Fitting a nanobody to a charged helical surface

A helical surface that mixes acidic, basic and nonpolar side chains poses a double problem: a binder must cover the greasy patches while leaving every charge either paired or exposed to water. The target here was such a surface, on a DUF3106 domain-containing protein from Myxococcota, of which the sequence may represent one domain.

Target sequence: MNGLMEATRQRLEHWETRLQRALTRSSPAAQARIQRELMELWDRKHALPELSEEQLRTLHTHLQREPSEWLRTPMASAA

Starting nanobody (VHH): QVQLVESGGGVVQPGRSLRLSCAASGSISKFVSMGWYRQAPGKQRELVASIYRRGGSTNYADSVKGRFTISRDNSKNTMYLQMNSLKPEDTAVYYCYARYLRLDSPLPLDIDEYWGQGTQVTVSS

Structure prediction before any mutation:
């Protein structure tokens, strides 16, 4: 049982809820951006059981801010 | 370096089925998620379906729920999209993607994203 994991999950779900609510009120361009941010949150939520305590702590800290403030554009596969 | 190659697109009549495949040049078991986007001419790219490594959870766009099924076969390093009851509005280029969560990154869990070149699906009478 990992209290940090559960706290991190709750913060992910907090932002997920806010972003999903924003989708219903947004322009098509904003919807595309919000959907991207949701994908970023979903991937991290599904990965929580695989994270170390250090990684969980880092993610938990960043989740105190809006996702746009700490998410980076995924790196494309390099040729 | 992971390469993704889509296949299975084509021209079909409304109501028919197609199965898309996304073959990876390496193991797909390491990706945190894989899935499909589509883009019709003049429209925004739309997320169609996702499948997650842990638990096999799936997610679908409302427009395809009940008609499309995403699946993966790790032994063949291939992901599939079964598309039933196709409609003209499903006409688009379909792209597969895969996302790798970098567990060795000091950043807030960077993700590398890989894309296929796309396969055309056309639904018309």
């Amino acid at each position: 049982m990992n209290g940090l994991m559960e706290a991190t999950r709750q913060r992910l779900e907090h932002w997920e809820t806010r972003l999903q609510r924003a989708l219903t009120r947004s322009s098509p361009a904003a919807q595309a951006r919000i959907q991207r941010e949701l994908m970023e949150l979903w991937d991290r939520k599904h990965a929580l059981p695989e994270l170390s305590e250090e990684q969980l702590r880092t993610l938990h800290t960043h989740l105190q801010r809006e996702p746009s403030e700490w998410l980076r554009t995924p790196m494309a596969s390099a040729a | 370096q992971v390469q993704l190659v889509e296949s299975g697109g084509g021209v079909v009549q409304p109501g028919r089925s197609l199965r898309l495949s996304c073959a990876a040049s390496g193991s797909i078991s390491k990706f945190v998620s894989m899935g499909w986007y589509r883009q019709a001419p003049g429209k925004q790219r739309e997320l169609v379906a996702s499948i997650y490594r842990r638990g096999g959870s799936t997610n679908y766009a409302d427009s395809v729920k009940g008609r499309f099924t995403i699946s993966r076969d790790n032994s063949k390093n291939t992901m599939y999209l079964q598309m039933n009851s196709l409609k003209p509005e499903d006409t688009a280029v379909y792209y597969c993607y895969a996302r790798y969560l970098r567990l060795d990154s000091p950043l807030p869990l960077d993700i590398d994203e890989y894309w296929g070149q796309g396969t055309q699906v056309t639904v018309s009478s």

Residues are numbered sequentially along each chain, rather than by an antibody convention. Every structure and every gain, loss or unchanged result was estimated by computation, not measured.

In the starting model, binder V32, S33, Y37, Y52, Y97 and R99 met the target helix running through M39, D43 and H46. Binder R53 and R54 paired with target E50, while the long CDR3 loop reached toward target Q55, W70 and R72. Each trial was compared with the parent sequence, meaning the best design up to that point, and its replacements were kept only if it ranked better.

Trial 1, Y52R+L103F+D112N, ranked far worse. In the parent, Y52 of CDR2 lay against target W42 and H46, L103 of CDR3 made a backbone hydrogen bond with target Q55, and D112 only grazed target M75. The variant could not be placed reliably. Exchanging a ring for a flexible cation may have spoiled the aromatic contact, but the replacements could not be judged separately.

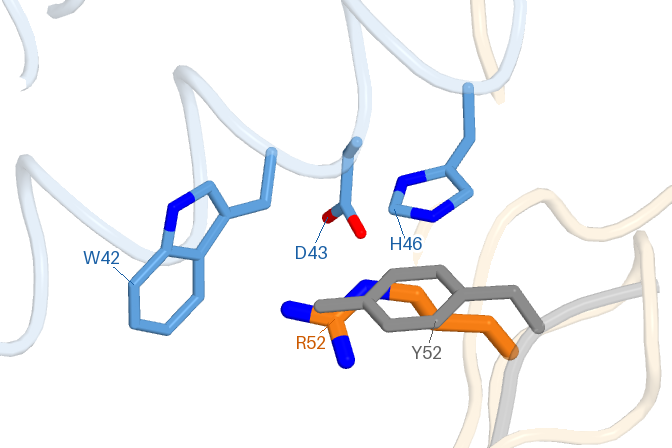
Y52R beside target W42, D43 and H46, with the old side chain gray, the new one orange and target residues blue. Here and below, any dashes link polar atoms that lie close in one sampled model; only those that persist from model to model count as bonds in the text.

With R54T+L109V in trial 2, the modelled interface deteriorated. Threonine in CDR2 gave up the salt bridge to target E50 and the contact with P49, hydrogen bonding instead to the target's H46 backbone. V109 in CDR3 kept its backbone hydrogen bond with target R44 but no longer reached L51, Q55 or L59, suggesting that valine was too short. Binder D110 also lost its salt bridge to target R72.

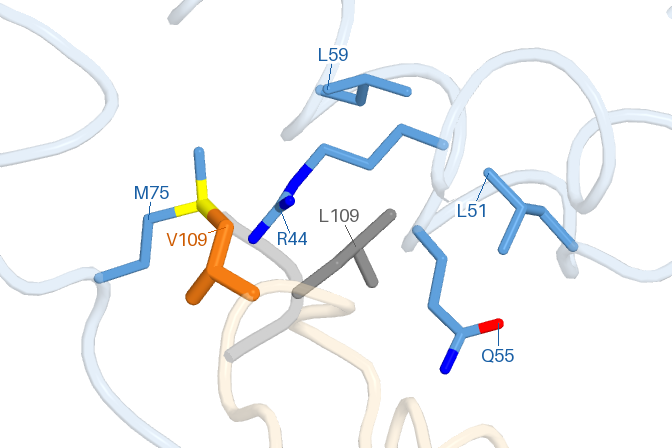
L109V with target R44, L51, Q55, L59 and M75.

Trial 3 introduced N59R+D112E and ranked better. N59 in CDR2 had only brushed target W42, whereas arginine lay along that ring and formed a salt bridge with target E16, despite the nearby positive charge of K45. E112 made no lasting contact, so arginine's reach and charge were the likelier explanation, though untested alone. Both replacements entered the parent sequence.

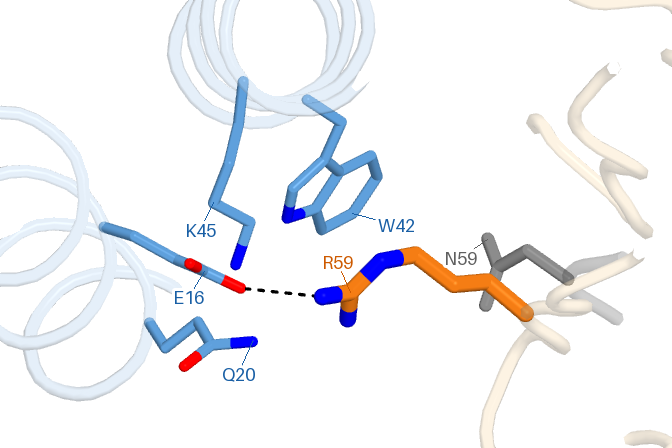
N59R with target E16, Q20, W42 and K45.

G55D+R59N+R99K, in trial 4, ranked much worse and yielded no dependable complex. G55 in CDR2 had made no persistent contact, but R59N removed the partner of target E16. R99 in CDR3 had rested on target M39 and paired with E40 and D43. Lysine preserved its charge but lacked the broad guanidinium group, which may be needed to span neighboring carboxylates.

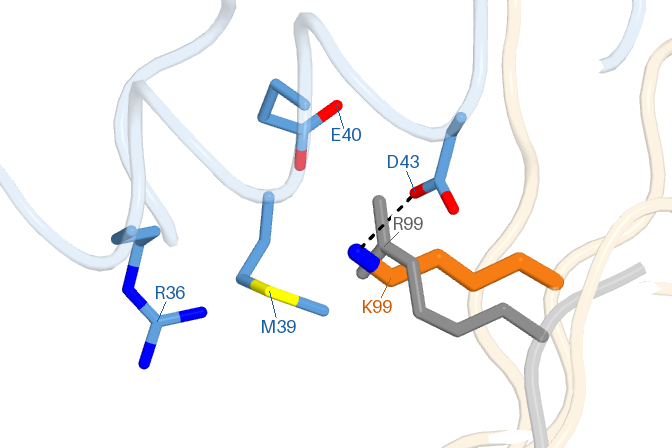
R99K with target R36, M39, E40 and D43.

The modelled interface deteriorated sharply in trial 5, Y97R+L103Y. Y97 in CDR3 had covered target M39, which arginine scarcely reached, while Y103 retained the backbone hydrogen bond with target Q55. The visible loss was thus an aromatic ring against methionine, a nonpolar pairing that a charged side chain probably replaced poorly.

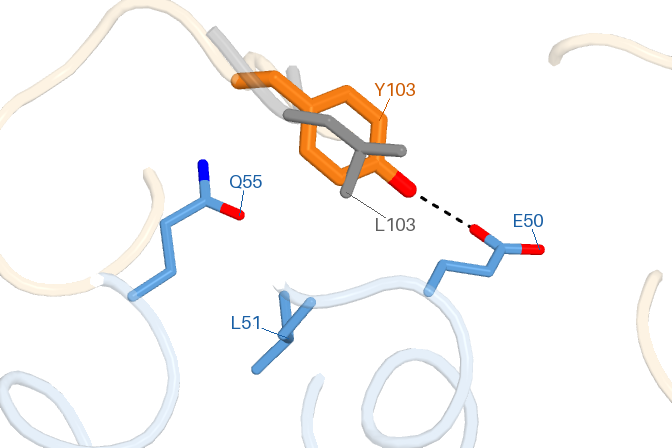
L103Y with target E50, L51 and Q55.

In trial 6, R53K+L107F+L109F improved the modelled interface. K53 in CDR2 preserved the salt bridge with target E50, and F109 kept leucine's contacts with target R44, L51 and Q55. The clearest change was in CDR3 at 107: leucine had skimmed target T58 and H62, but phenylalanine settled against T58, L59, H62 and W70, apparently filling that patch more completely. Binder Q44, L101 and L103 also gained contacts, with target P28, R44 and E50 respectively. The replacements were carried forward together.

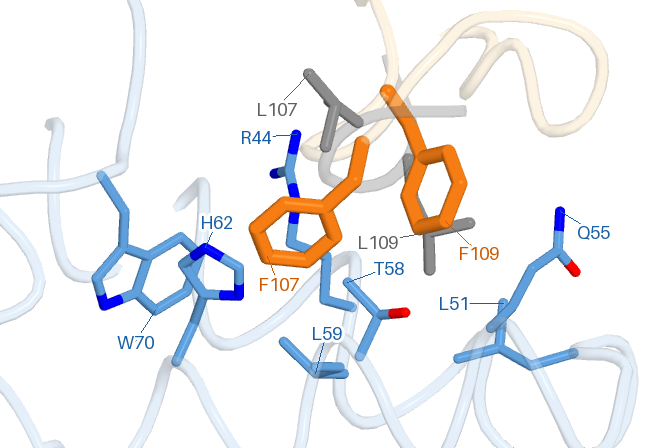
L109F and L107F with target R44, L51, Q55, T58, L59, H62 and W70.

Trial 7, Y52L+Y114F, ranked far below the new parent. Leucine still met target H46 but lost W42, and framework Q44 lost target P28. Neither residue at 114, in CDR3, engaged the target consistently. The result suggested that nonpolar character at 52 was insufficient without the breadth of a ring.

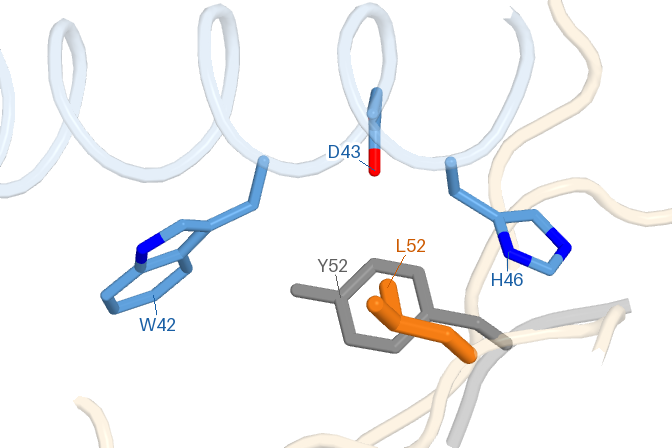
Y52L with target W42, D43 and H46.

A large deterioration followed R59V+P108D in trial 8. Valine stayed against target W42 but could not pair with E16. P108 in CDR3 had touched target W70 and made a backbone hydrogen bond with R44; aspartate instead met target T58, with a backbone hydrogen bond to Q55. Binder L101 and L103 also lost packing, as might happen if proline had been holding the loop in shape.

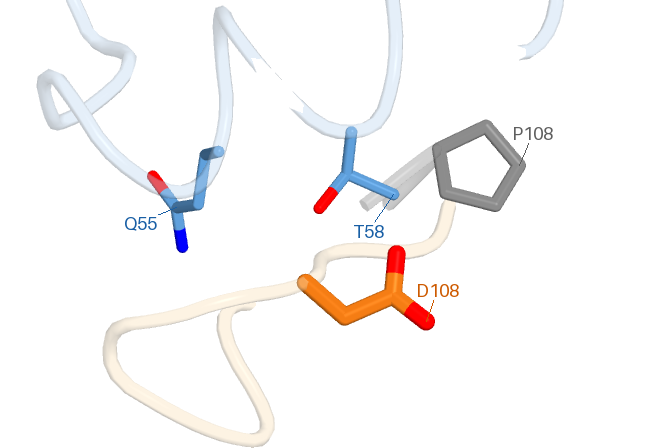
P108D with target Q55 and T58, the old binder laid onto the new pose.

R54L+L103E ranked worse in trial 9. L54 maintained the parent's contacts with target P49 and E50. L103, however, had lain against target E50 and L51 and hydrogen bonded through the backbone with Q55, and glutamate retained none of this. A carboxylate was plausibly unwelcome so close to E50, and new contacts elsewhere, including binder Y37 with target R36, did not compensate.

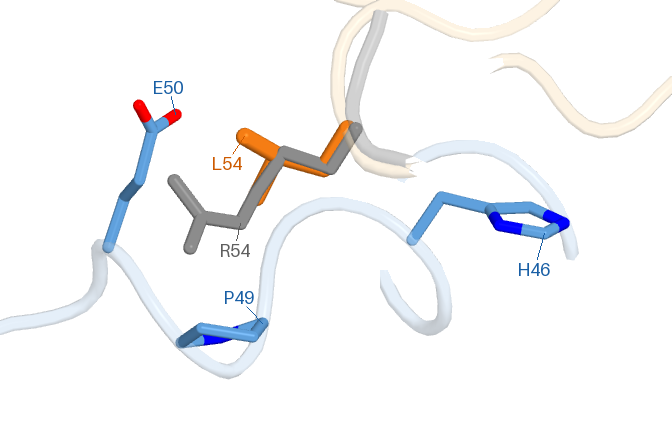
R54L with target H46, P49 and E50.

Trial 10 combined Y52G+R99L+P108R and ranked far worse, with no credible binding arrangement. It removed the ring beside target W42 and H46, the cation serving E40 and D43, and the proline next to W70. Any of these losses might have been enough.

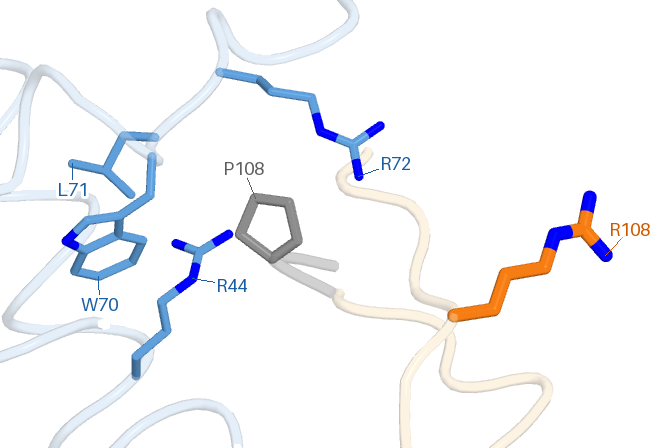
P108R with target R44, W70, L71 and R72, the variant laid onto the earlier design's pose.

With R59Q+Y97K+Y114F in trial 11, the modelled interface deteriorated greatly. Glutamine, like valine, kept target W42 but lost the E16 salt bridge. K97 left target M39, as did framework Y37, and F114 remained out of contact. As with arginine at 97, a cation appeared ill suited to covering methionine.

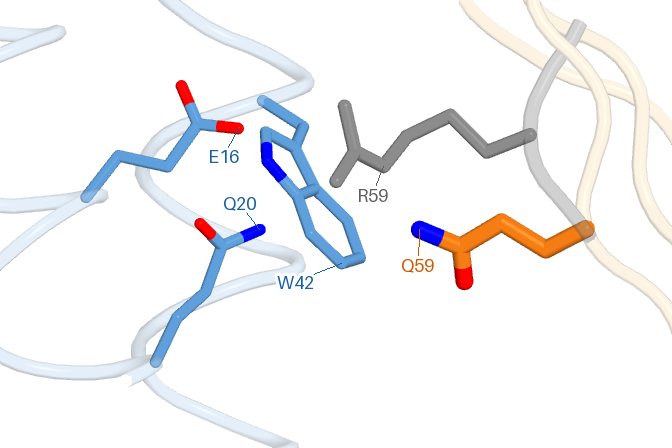
R59Q with target E16, Q20 and W42.

Y52I+L103N ranked much worse in trial 12, and its position on the target was uncertain. Isoleucine removed the ring that had met target W42 and H46, while asparagine put a polar amide where leucine had met L51. Both changes probably weakened the nonpolar fit.

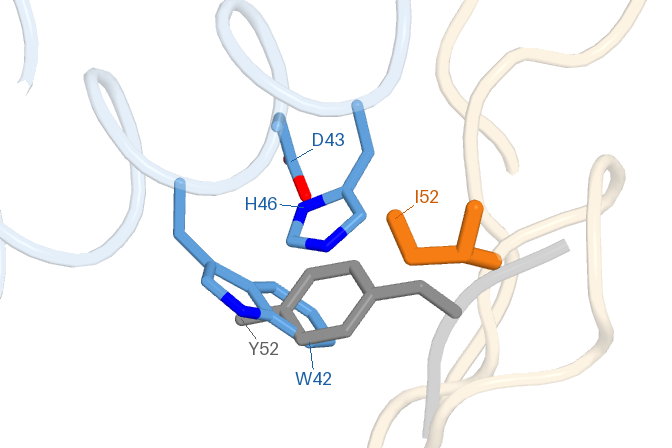
Y52I with target W42, D43 and H46.

Trial 13, L101Q+P108L, brought a steep deterioration. Glutamine in CDR3 only grazed target R44, against which L101 had rested. L108 kept the backbone hydrogen bond with R44 but traded target W70 for L51, Q55, T58 and L59. Meanwhile binder F107 lost T58 and L59, and binder L103 lost L51, so the new leucine seemed to gain ground at its neighbors' expense.

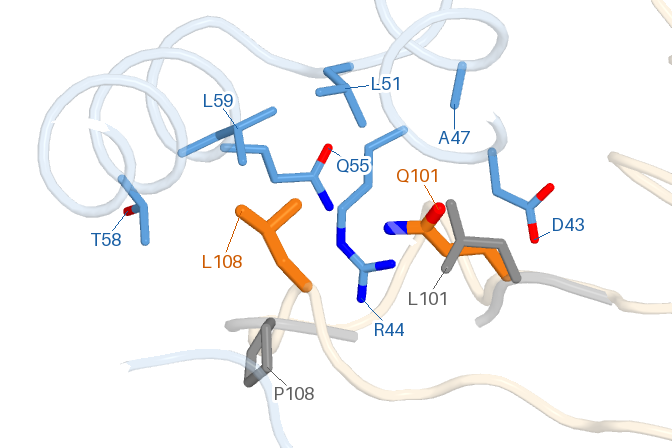
P108L and L101Q with target D43, R44, A47, L51, Q55, T58 and L59.

In trial 14, V32L+E113Y ranked far worse. The larger CDR1 residue added target H46 and A47 to its contact with D43, but binder S33 lost its hydrogen bond to D43, and framework Y37 and Q44 lost target M39 and P28. Position 113 in CDR3 only skimmed M39 before and after. Extra bulk at 32 may have nudged the binder out of register.

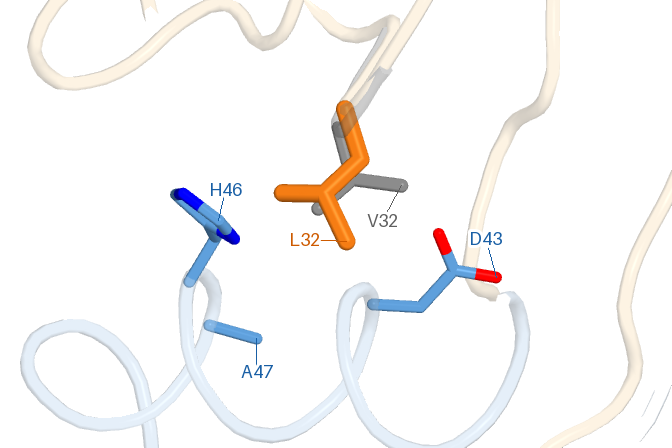
V32L with target D43, H46 and A47.

The modelled interface also deteriorated heavily with V32K+Y114V in trial 15. Lysine left target D43 and formed a salt bridge with E50, while binder K53 lost its own bridge to E50 and binder R54 lost target P49. V114, like the tyrosine, stayed clear of the target. Again a longer residue at 32 seemed to displace existing interactions.

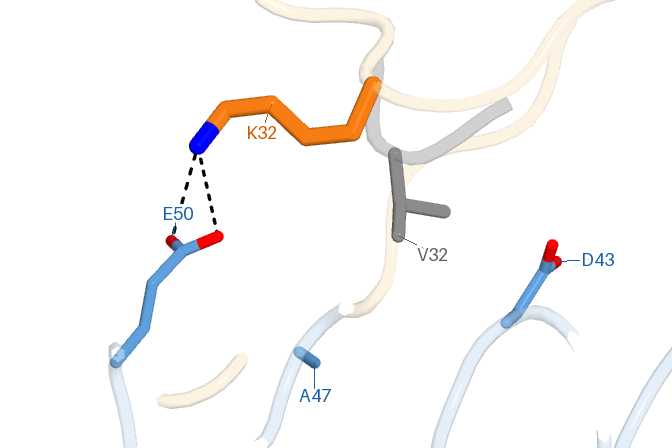
V32K with target D43, A47 and E50.

Trial 16, L103W+P106W+Y114H, ranked far worse. W103 lay against target L51 and Q55 but lost E50 and the backbone hydrogen bond with Q55. W106, at a previously unengaged CDR3 position, merely brushed target T73 and P74, and H114 made no stable contact. Binder F107 lost target T58, hinting that the bulky rings had rearranged the loop.

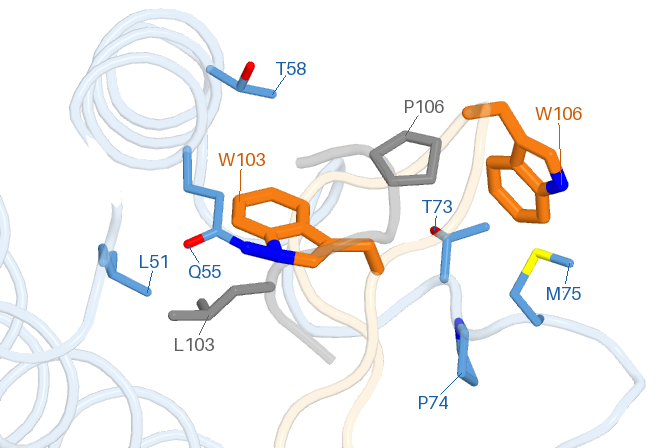
L103W and P106W with target L51, Q55, T58, T73, P74 and M75, the old binder laid onto the new pose.

Y97L+L101R+L103G ranked much worse in trial 17 and gave no trustworthy model of the complex. It removed the ring over target M39 and the side chain against target E50 and L51. It also put a cation where leucine had met target R44, which could have caused repulsion.

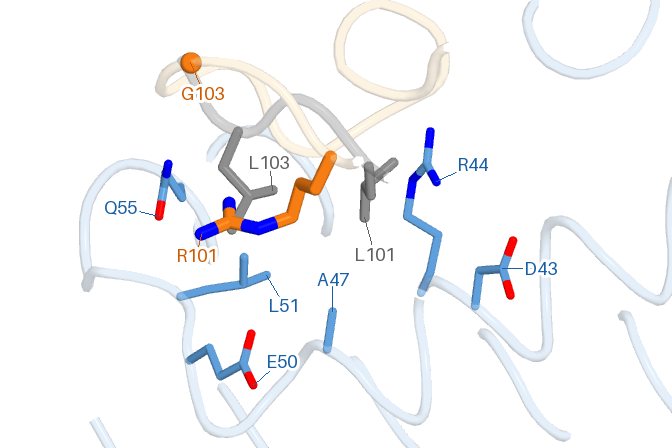
L101R and L103G with target D43, R44, A47, E50, L51 and Q55.

Trial 18, R99F+Y114H, likewise ranked far worse, without a reliable placement. Y114 had been out of contact, so the likelier cause lay at 99, where phenylalanine might have covered target M39 but could not balance the charges of E40 and D43.

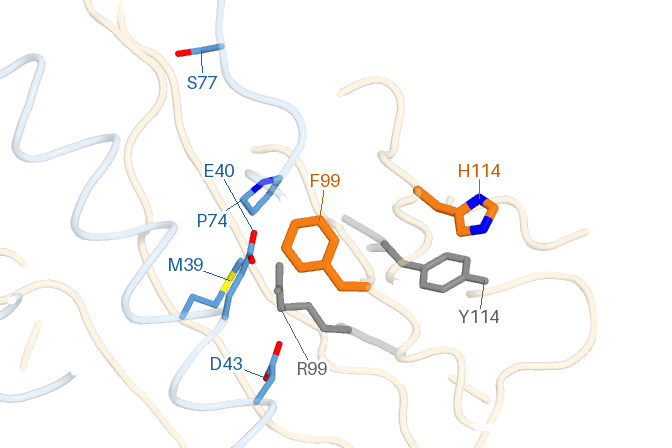
R99F and Y114H with target M39, E40, D43, P74 and S77.

In trial 19, R99L+I111L+E113R ranked far worse, and no convincing complex emerged. In the parent's CDR3, I111 had only glanced off target E40, D43 and R44, and E113 off M39. The arginine introduced at 113 apparently could not stand in for the salt bridges of R99.

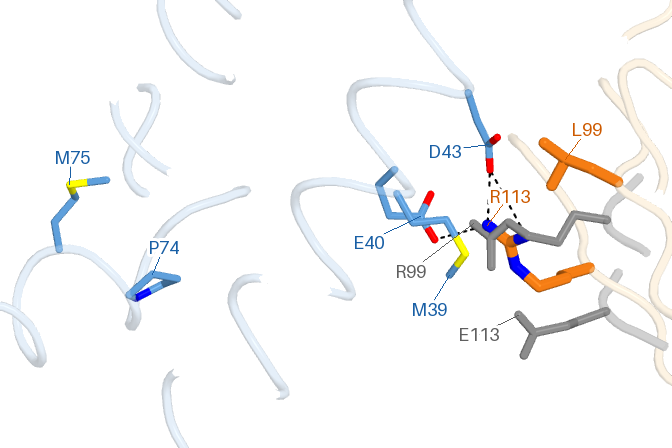
E113R and R99L with target M39, E40, D43, P74 and M75.

The best design overall came from trial 6 and carried R53K+N59R+L107F+L109F+D112E. It ranked far better than the start, and its interface was predicted with confidence.

Final sequence: QVQLVESGGGVVQPGRSLRLSCAASGSISKFVSMGWYRQAPGKQRELVASIYKRGGSTRYADSVKGRFTISRDNSKNTMYLQMNSLKPEDTAVYYCYARYLRLDSPFPFDIEEYWGQGTQVTVSS

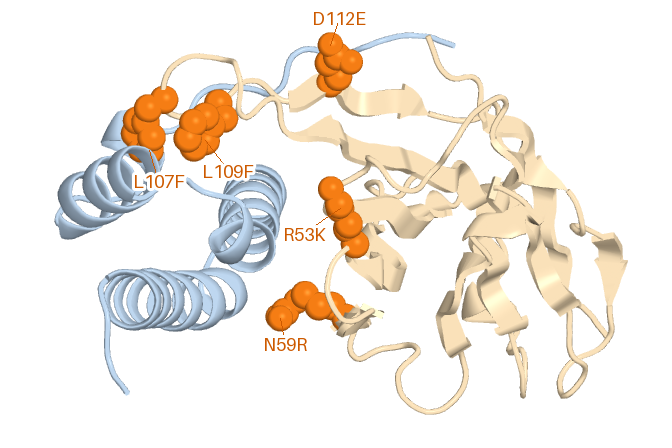
The final complex, with the target pale blue, the binder pale orange and side chains that differ from the start as orange spheres.

Because replacements always came in groups, the preferences at individual positions remained inferences. The predictions favored long cations facing the target's acids: arginine at binder 99 for E40 and D43, arginine at 59 for E16, and lysine or arginine at 53 for E50, with R54 alongside. They favored aromatic rings over the nonpolar patches: binder Y52 against target W42 and H46, Y37 and Y97 against M39, F107 against T58, L59, H62 and W70, and F109 against L51 and Q55. Between these, the predictions favored a compact V32 and hydrogen-bonding S33 at target D43, leucines at 101 and 103, and proline at 108, with the CDR3 backbone hydrogen bonds to target R44 and Q55 intact.

The predictions argued against losing the ring at 52 or the arginine at 99, where even lysine appeared in a much poorer design. They also disfavored charge at 97, a longer side chain at 32, a short one at 109, and polar or bulky substitutes for L103. New contacts brought no predicted benefit when they displaced those that already held the binder in place.